A tyrosine at the start of a helix, just past a cysteine and a proline, is the landmark of today's site. It belongs to our target, a UPF0033 domain-containing protein, and our binder is an antibody Fv. Every structure and outcome here comes from a predictive model; nothing has been measured at the bench.

The target: MTKYSLDVTGEICPYPLMLTKQKMGTLTTGDQLVVMVDYAKSVEDIPRWAKEEGHSVVAISEVGGTQWEIVLEKV

The starting design: VH: EVKLVESGGGLVQPGGSLKLSCAASGITLENNQMSWVRQTPEKRLEWVAYISKKGSYTYYPDTVKGRFTISRDNAKNSLYLQMSSLRSEDTAMYYCARLNFKPGAYDSSNVWGAGTTVTVSS VL: DIQMTQSPSSLSASLGGKVTITCKASQDIMDYLAWYQHKPGKGPRLLIQYASTLQPDIPSRFTGSGSGRDYSFSISNLEPEDIAIYYCLQAYSILTFGGGTQLEIK

The predicted pose of the binder on its target:
Amino acid sequence: MTKYSLDVTGEICPYPLMLTKQKMGTLTTGDQLVVMVDYAKSVEDIPRWAKEEGHSVVAISEVGGTQWEIVLEKV
Amino acid sequence: EVKLVESGGGLVQPGGSLKLSCAASGITLENNQMSWVRQTPEKRLEWVAYISKKGSYTYYPDTVKGRFTISRDNAKNSLYLQMSSLRSEDTAMYYCARLNFKPGAYDSSNVWGAGTTVTVSS
Amino acid sequence: DIQMTQSPSSLSASLGGKVTITCKASQDIMDYLAWYQHKPGKGPRLLIQYASTLQPDIPSRFTGSGSGRDYSFSISNLEPEDIAIYYCLQAYSILTFGGGTQLEIK
């Protein structure tokens, strides 16, 4: 039930997904992670990975033209 | 023009410690992600440490987690790998590297040093 | 972690010939596949990234192909300087390398 954040802006493949995997691995079921990215491929790769792992993709929001927030929930 | 030079390798006993250094020229390590990769005697390549551009995040595989620490000194333009509780399986050639993979991009940001040898002998 | 199975572990071929090396990933890696050449006394040299994109100053006799989980790397018109160990690397996530292929030229 806790919401955590991960700022991977400035990083490109593979580091946004790698760091997201690492952080999600430390969380408990029901926790949420807000991932901040500015690499467009991450908006595809991170949600795909999360769904493959059985996690929920709660939201994807654009923040300005070059940044996104991806909200994941550990299931 | 971009050059990474590793140093600090040597012979050490199991359980010992060693600190590797990587001096950079032609690139400013501040605001660059950096990695350490090792090549075992069996010629396998293993990614063993990563530090993010801002220095806020690190990664280590389970084989070295808790024993290895990557760090950076921006004033000296140098990267470090502090190794402790060394084991014989840590024997390898250790490379300092900047590894960025961007589809369709020219890869001037993919740079390796020539390596430094660590031998852990019991 | 994503496992990379590289085949074969060693090759022997004639000058001017062609060789092919394969890598299979344990899951789809979305073409985030690189090929490296490694010679003694030097750091690994990136030849190809994103499965098929040839890097600057790398001869066109080096080629890469594949998608999903299955990737191939070929060298045509083999030259003596091609004696090296070749590695695939997936860069979709936590970096993992194939086991390497030692190329010999007889």

Binder residues carry HC or LC, for heavy or light chain, and unprefixed residues are the target's. Numbering is sequential along each chain.

Our tyrosine is Y15. It meets HC Q33, HC W47, HC Y50 and the backbone of HC L99. The heavy chain also covers the preceding loop, while the light chain reaches K21, K41, D45 and R48. Each mutant is made from the running best and compared with it.

## Mutant 1

We begin with HC Y57R, HC Y59N and HC N100G, which the calculation strongly disfavors. The tyrosines had packed against L6, L19 and M18, HC Y57 also bonding to the D7 backbone, and the asparagine against I12. The mutant has no reliable pose. Polar replacements probably suit that greasy surface poorly, but we cannot single out one change.

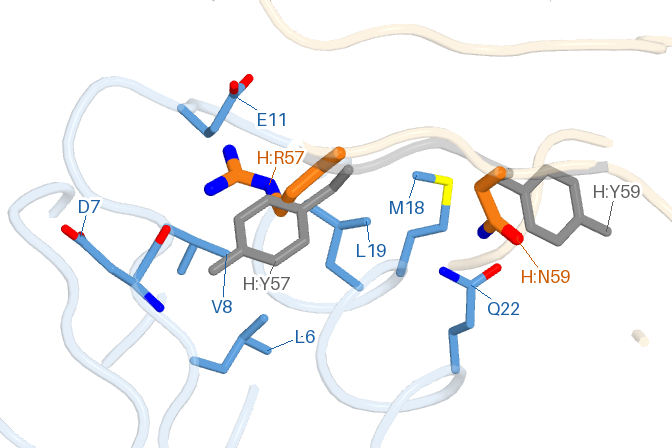
HC Y57R and HC Y59N, laid onto the earlier pose near L6, M18 and L19, with old side chains gray, new ones orange and target residues blue. Dashes in these pictures mark polar contacts in a single prediction; the text counts only contacts that most of the models share.

## Mutant 2

HC S35V, HC Y50N and HC K53H together are disfavored. Again the model cannot place the binder confidently. HC S35 only grazed Y15, and HC K53 held E11 through its backbone. HC Y50, however, hydrogen-bonded to E11 while covering Y15, M18 and L19. Asparagine is too small to do all that, making it a plausible suspect.

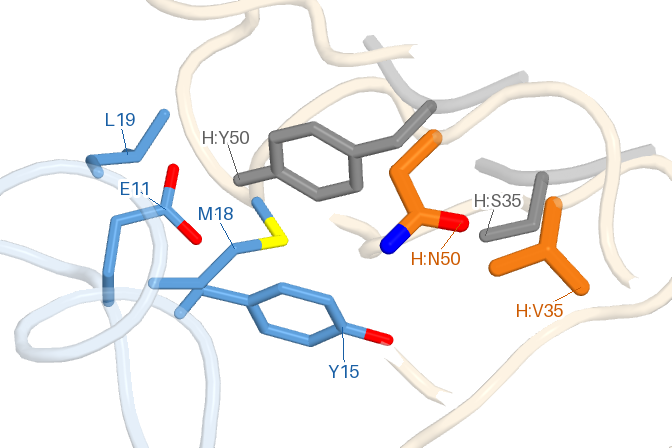
HC Y50N and HC S35V, laid onto the earlier pose near E11, Y15, M18 and L19.

## Mutant 3

Next comes LC A91H, and the calculation favors it. Histidine, like alanine, just brushes C13 and P14, but HC F101 now packs against C13. Perhaps the larger side chain supports the neighboring heavy-chain loop. We carry this change forward.

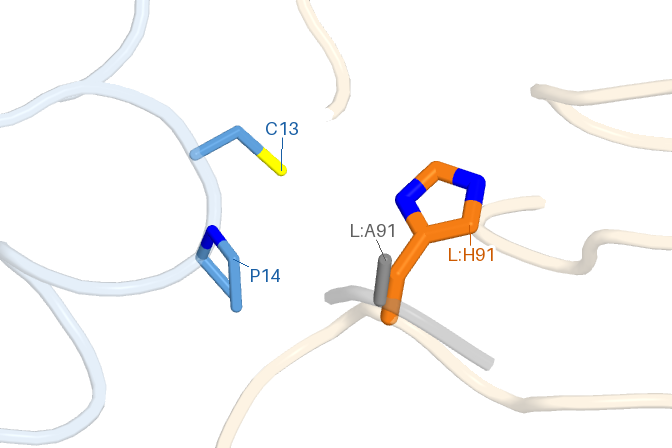
LC A91H beside C13 and P14.

## Mutant 4

HC F101I is disfavored. Phenylalanine lay against C13 and P14, with a backbone-to-backbone hydrogen bond to C13; isoleucine packs on I12 instead. Despite new packing at Q22 and Y39, the bond to Y15 from HC L99 goes, as do contacts at L17 and M18. Hydrophobicity alone seems insufficient; the flat ring may position the loop.

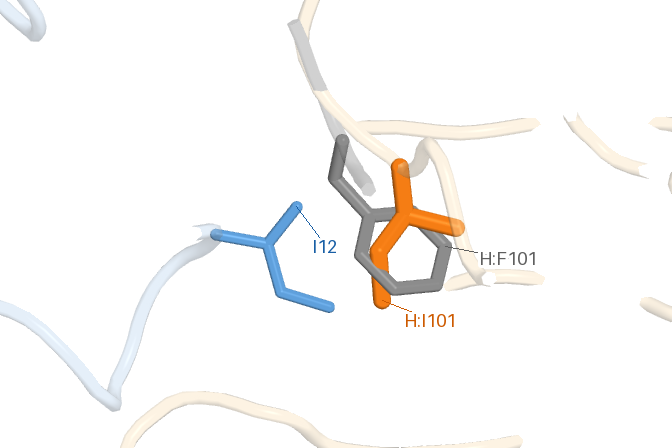
HC F101I near I12, with the old binder laid onto the new pose.

## Mutant 5

With HC S52V, the calculation prefers the running best. Valine packs against E11, which serine hardly reached, but HC Y57 loses its D7 hydrogen bond and L19 packing, and HC F101 loses its packing on C13. The added bulk may displace more useful neighbors.

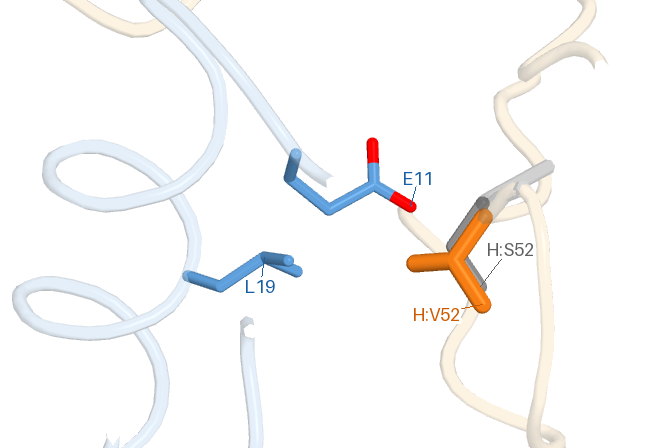
HC S52V with E11 and L19.

## Mutant 6

Combine HC F101V, LC M30N and LC Y92F, and the result is disfavored. All three loosen their hold, on C13, R48 and L17 respectively. HC W47 also leaves Y15 and M18, although contacts appear at T9 and E11. The lost C13 backbone bond echoes mutant 4, but any of these changes could contribute.

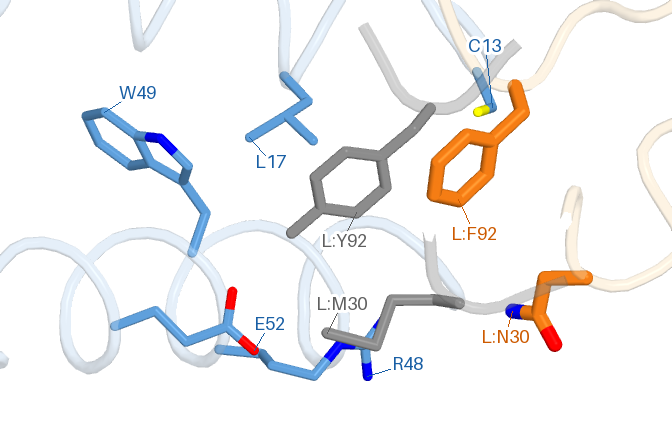
LC Y92F and LC M30N near L17, R48 and W49.

## Mutant 7

The calculation disfavors HC K102I with LC M30D and LC S93Y. Isoleucine keeps the I12 contact, and aspartate trades R48 packing for a salt bridge with K41. Tyrosine adds M18 packing but gives up serine's hydrogen bond to K21. Meanwhile HC F101 lets go of C13 and HC N100 of I12, losses that may outweigh the gains.

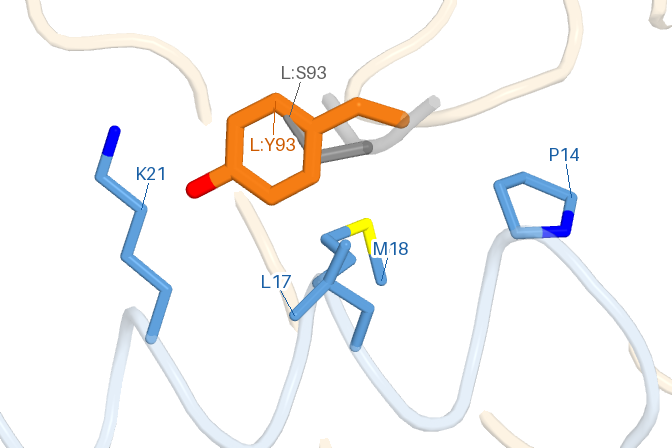
LC S93Y with L17, M18 and K21.

## Mutant 8

Now take LC Y92F alone, which is disfavored. Both rings pack against L17, and HC P103 even gains contact with Y39. The missing hydroxyl evidently matters to the model, but the contacts do not tell us why.

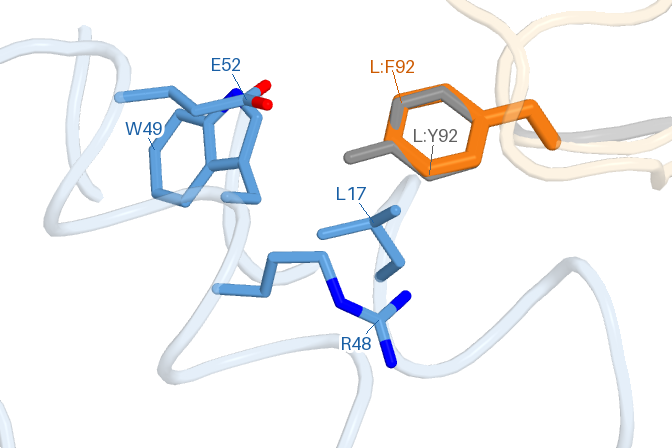
LC Y92F near L17, R48, W49 and E52.

## Mutant 9

HC L99I is favored by the calculation. The backbone hydrogen bond to Y15 persists, HC P103 picks up Y39, and LC S93 stops packing on K21. Branching nearer the backbone might steady the loop, though the contacts offer no clear explanation, since mutant 8 also gained Y39. The isoleucine joins the running best.

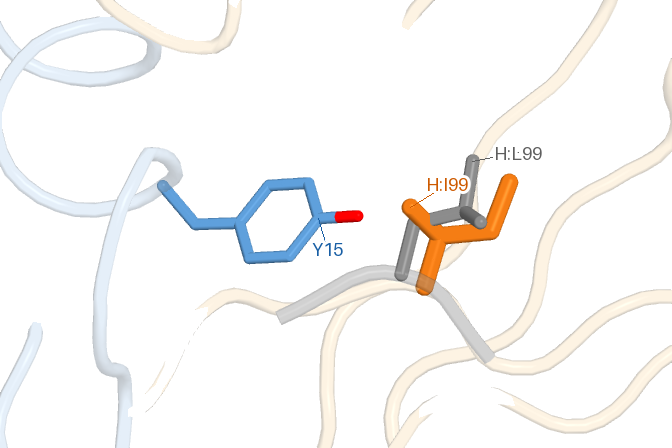
HC L99I beside Y15.

## Mutant 10

Here we have HC K53R, HC F101L and HC A105S, a disfavored combination. Arginine adds a hydrogen bond to the G10 backbone and packing on E11, while serine, like alanine, makes no lasting contact. Leucine merely skims C13, without the backbone bond, and HC K54 loses its bond to T9. Losing the ring is again a likely cost.

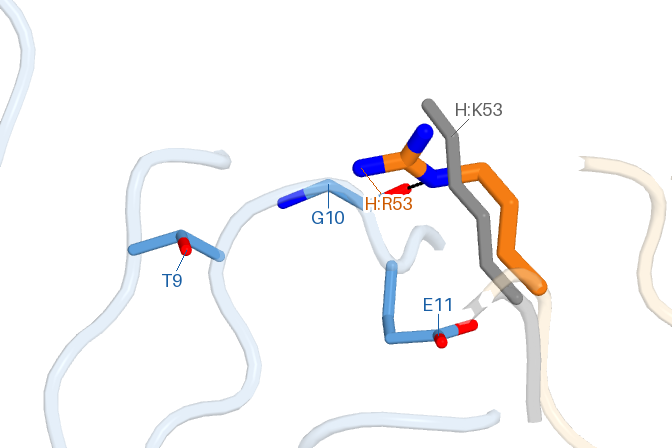
HC K53R with T9, G10 and E11.

## Mutant 11

HC K53R and HC F101L, this time with HC N100Y, are disfavored by the calculation. Arginine now bonds to the T9 backbone, and tyrosine packs on I12 as asparagine did. But leucine abandons C13, and contacts with Y15 and Y39 disappear elsewhere. This mixture cannot tell us what the tyrosine does alone.

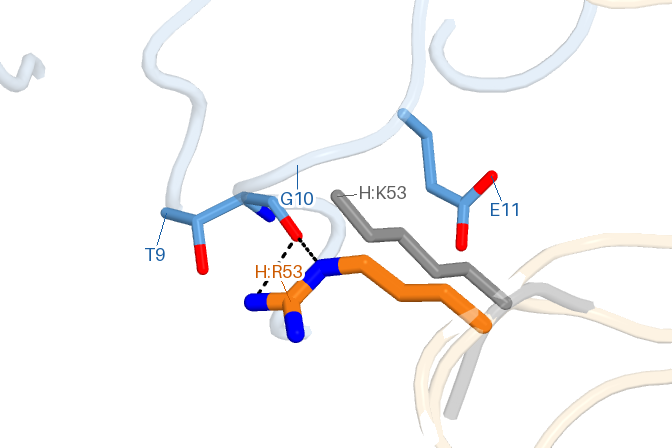
HC K53R near T9, G10 and E11.

## Mutant 12

HC T58I, LC Y92F and LC L95I come out strongly disfavored. The light-chain positions still pack on L17 and P14, but HC position 58 loses its backbone bond to Q22, and HC K54 its bond to T9. Notice that replacing a side chain can cost a backbone interaction. LC Y92F was already unfavorable alone, so the blame may be shared.

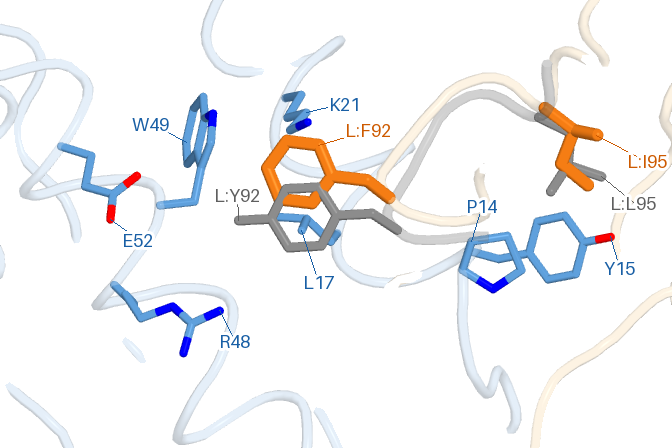
LC Y92F and LC L95I near P14, Y15 and L17.

## Mutant 13

Consider HC N100Y, HC K102G and LC I94E: the calculation strongly favors them. Tyrosine extends the I12 packing to Y15. Glycine largely gives up lysine's I12 contact, perhaps making room. Glutamate keeps isoleucine's M18 packing and adds a salt bridge to K21, so both its carbon stem and its charge find partners. Unlike mutant 11, this one retains HC F101. We cannot divide the credit, and all three changes go forward.

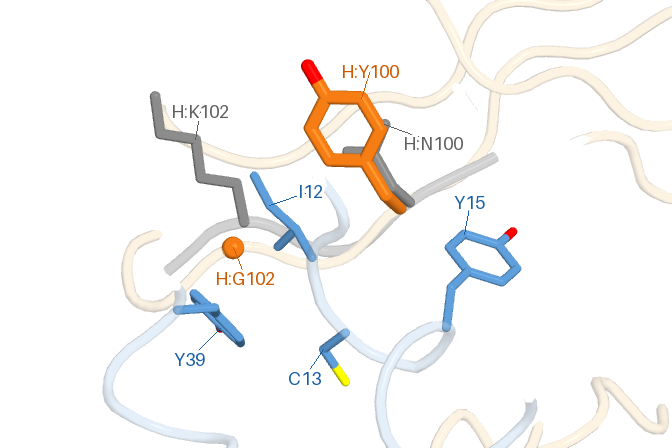
HC N100Y and HC K102G with I12, C13, Y15 and Y39.

## Mutant 14

HC I99F is disfavored. The backbone bond to Y15 survives, as with leucine and isoleucine, yet HC F101 and LC Y32 both stop packing on C13. A ring here may crowd the residues around that cysteine.

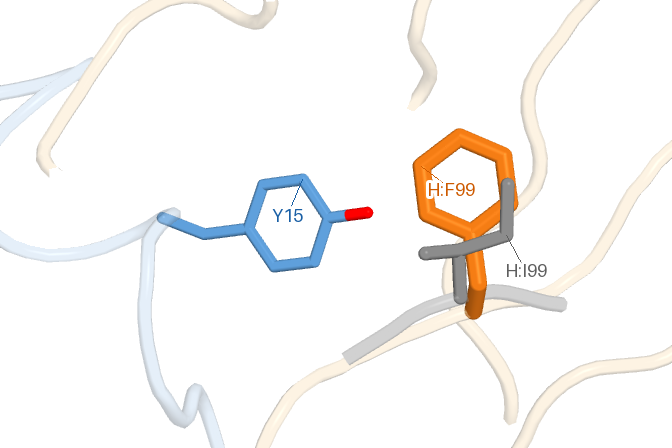
HC I99F beside Y15.

## Mutant 15

For HC Y50D, the calculation is strongly unfavorable. Aspartate touches and hydrogen-bonds to Y15, but tyrosine's contacts with E11, M18 and L19 vanish. The binder shifts, forming other contacts at E11 and I12 while HC W47 leaves Y15 and M18. A short, charged side chain probably fits badly between hydrophobic residues and an acidic glutamate, consistent with our suspicion about mutant 2.

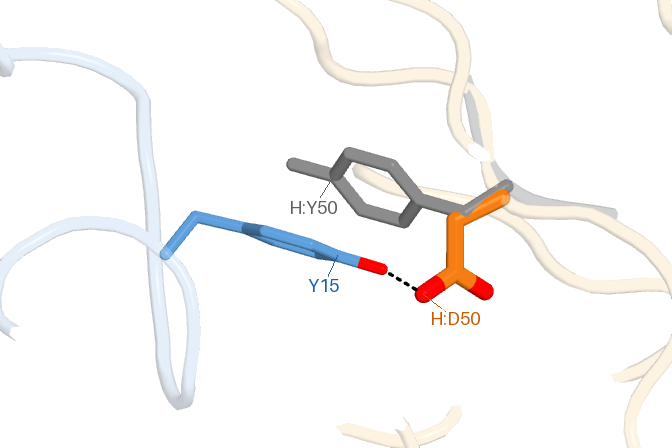
HC Y50D near Y15, with the old binder laid onto the new pose.

## What this target wants

The overall best is mutant 13, carrying HC L99I, HC N100Y, HC K102G, LC A91H and LC I94E. It is strongly favored over the start, with a confidently predicted interface.

The final design: VH: EVKLVESGGGLVQPGGSLKLSCAASGITLENNQMSWVRQTPEKRLEWVAYISKKGSYTYYPDTVKGRFTISRDNAKNSLYLQMSSLRSEDTAMYYCARIYFGPGAYDSSNVWGAGTTVTVSS VL: DIQMTQSPSSLSASLGGKVTITCKASQDIMDYLAWYQHKPGKGPRLLIQYASTLQPDIPSRFTGSGSGRDYSFSISNLEPEDIAIYYCLQHYSELTFGGGTQLEIK

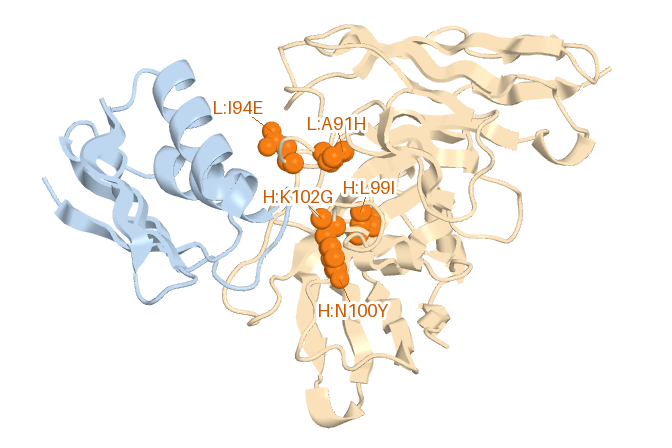
The final complex, target pale blue and binder pale orange, with changed side chains as orange spheres.

So, the predictions favor aromatic cover over Y15, M18 and L19, supplied by HC W47, HC Y50, HC Y57 and HC Y59. They favor phenylalanine at HC 101, bonded through its backbone to C13, with isoleucine at HC 99, histidine at LC 91 and tyrosine at LC 92. Tyrosine at HC 100, glycine at HC 102 and glutamate at LC 94 are favored as a set. Around this core, polar partners complete the modelled interface: HC K54 for D7, LC S93 and LC E94 for K21, and LC Y32 for K41 and D45.

They argue against small polar residues at HC 50, aliphatic replacements at HC 101, valine at HC 52 and phenylalanine at HC 99 or LC 92. Above all, be wary of buying a new contact at the price of the hold on C13 and Y15.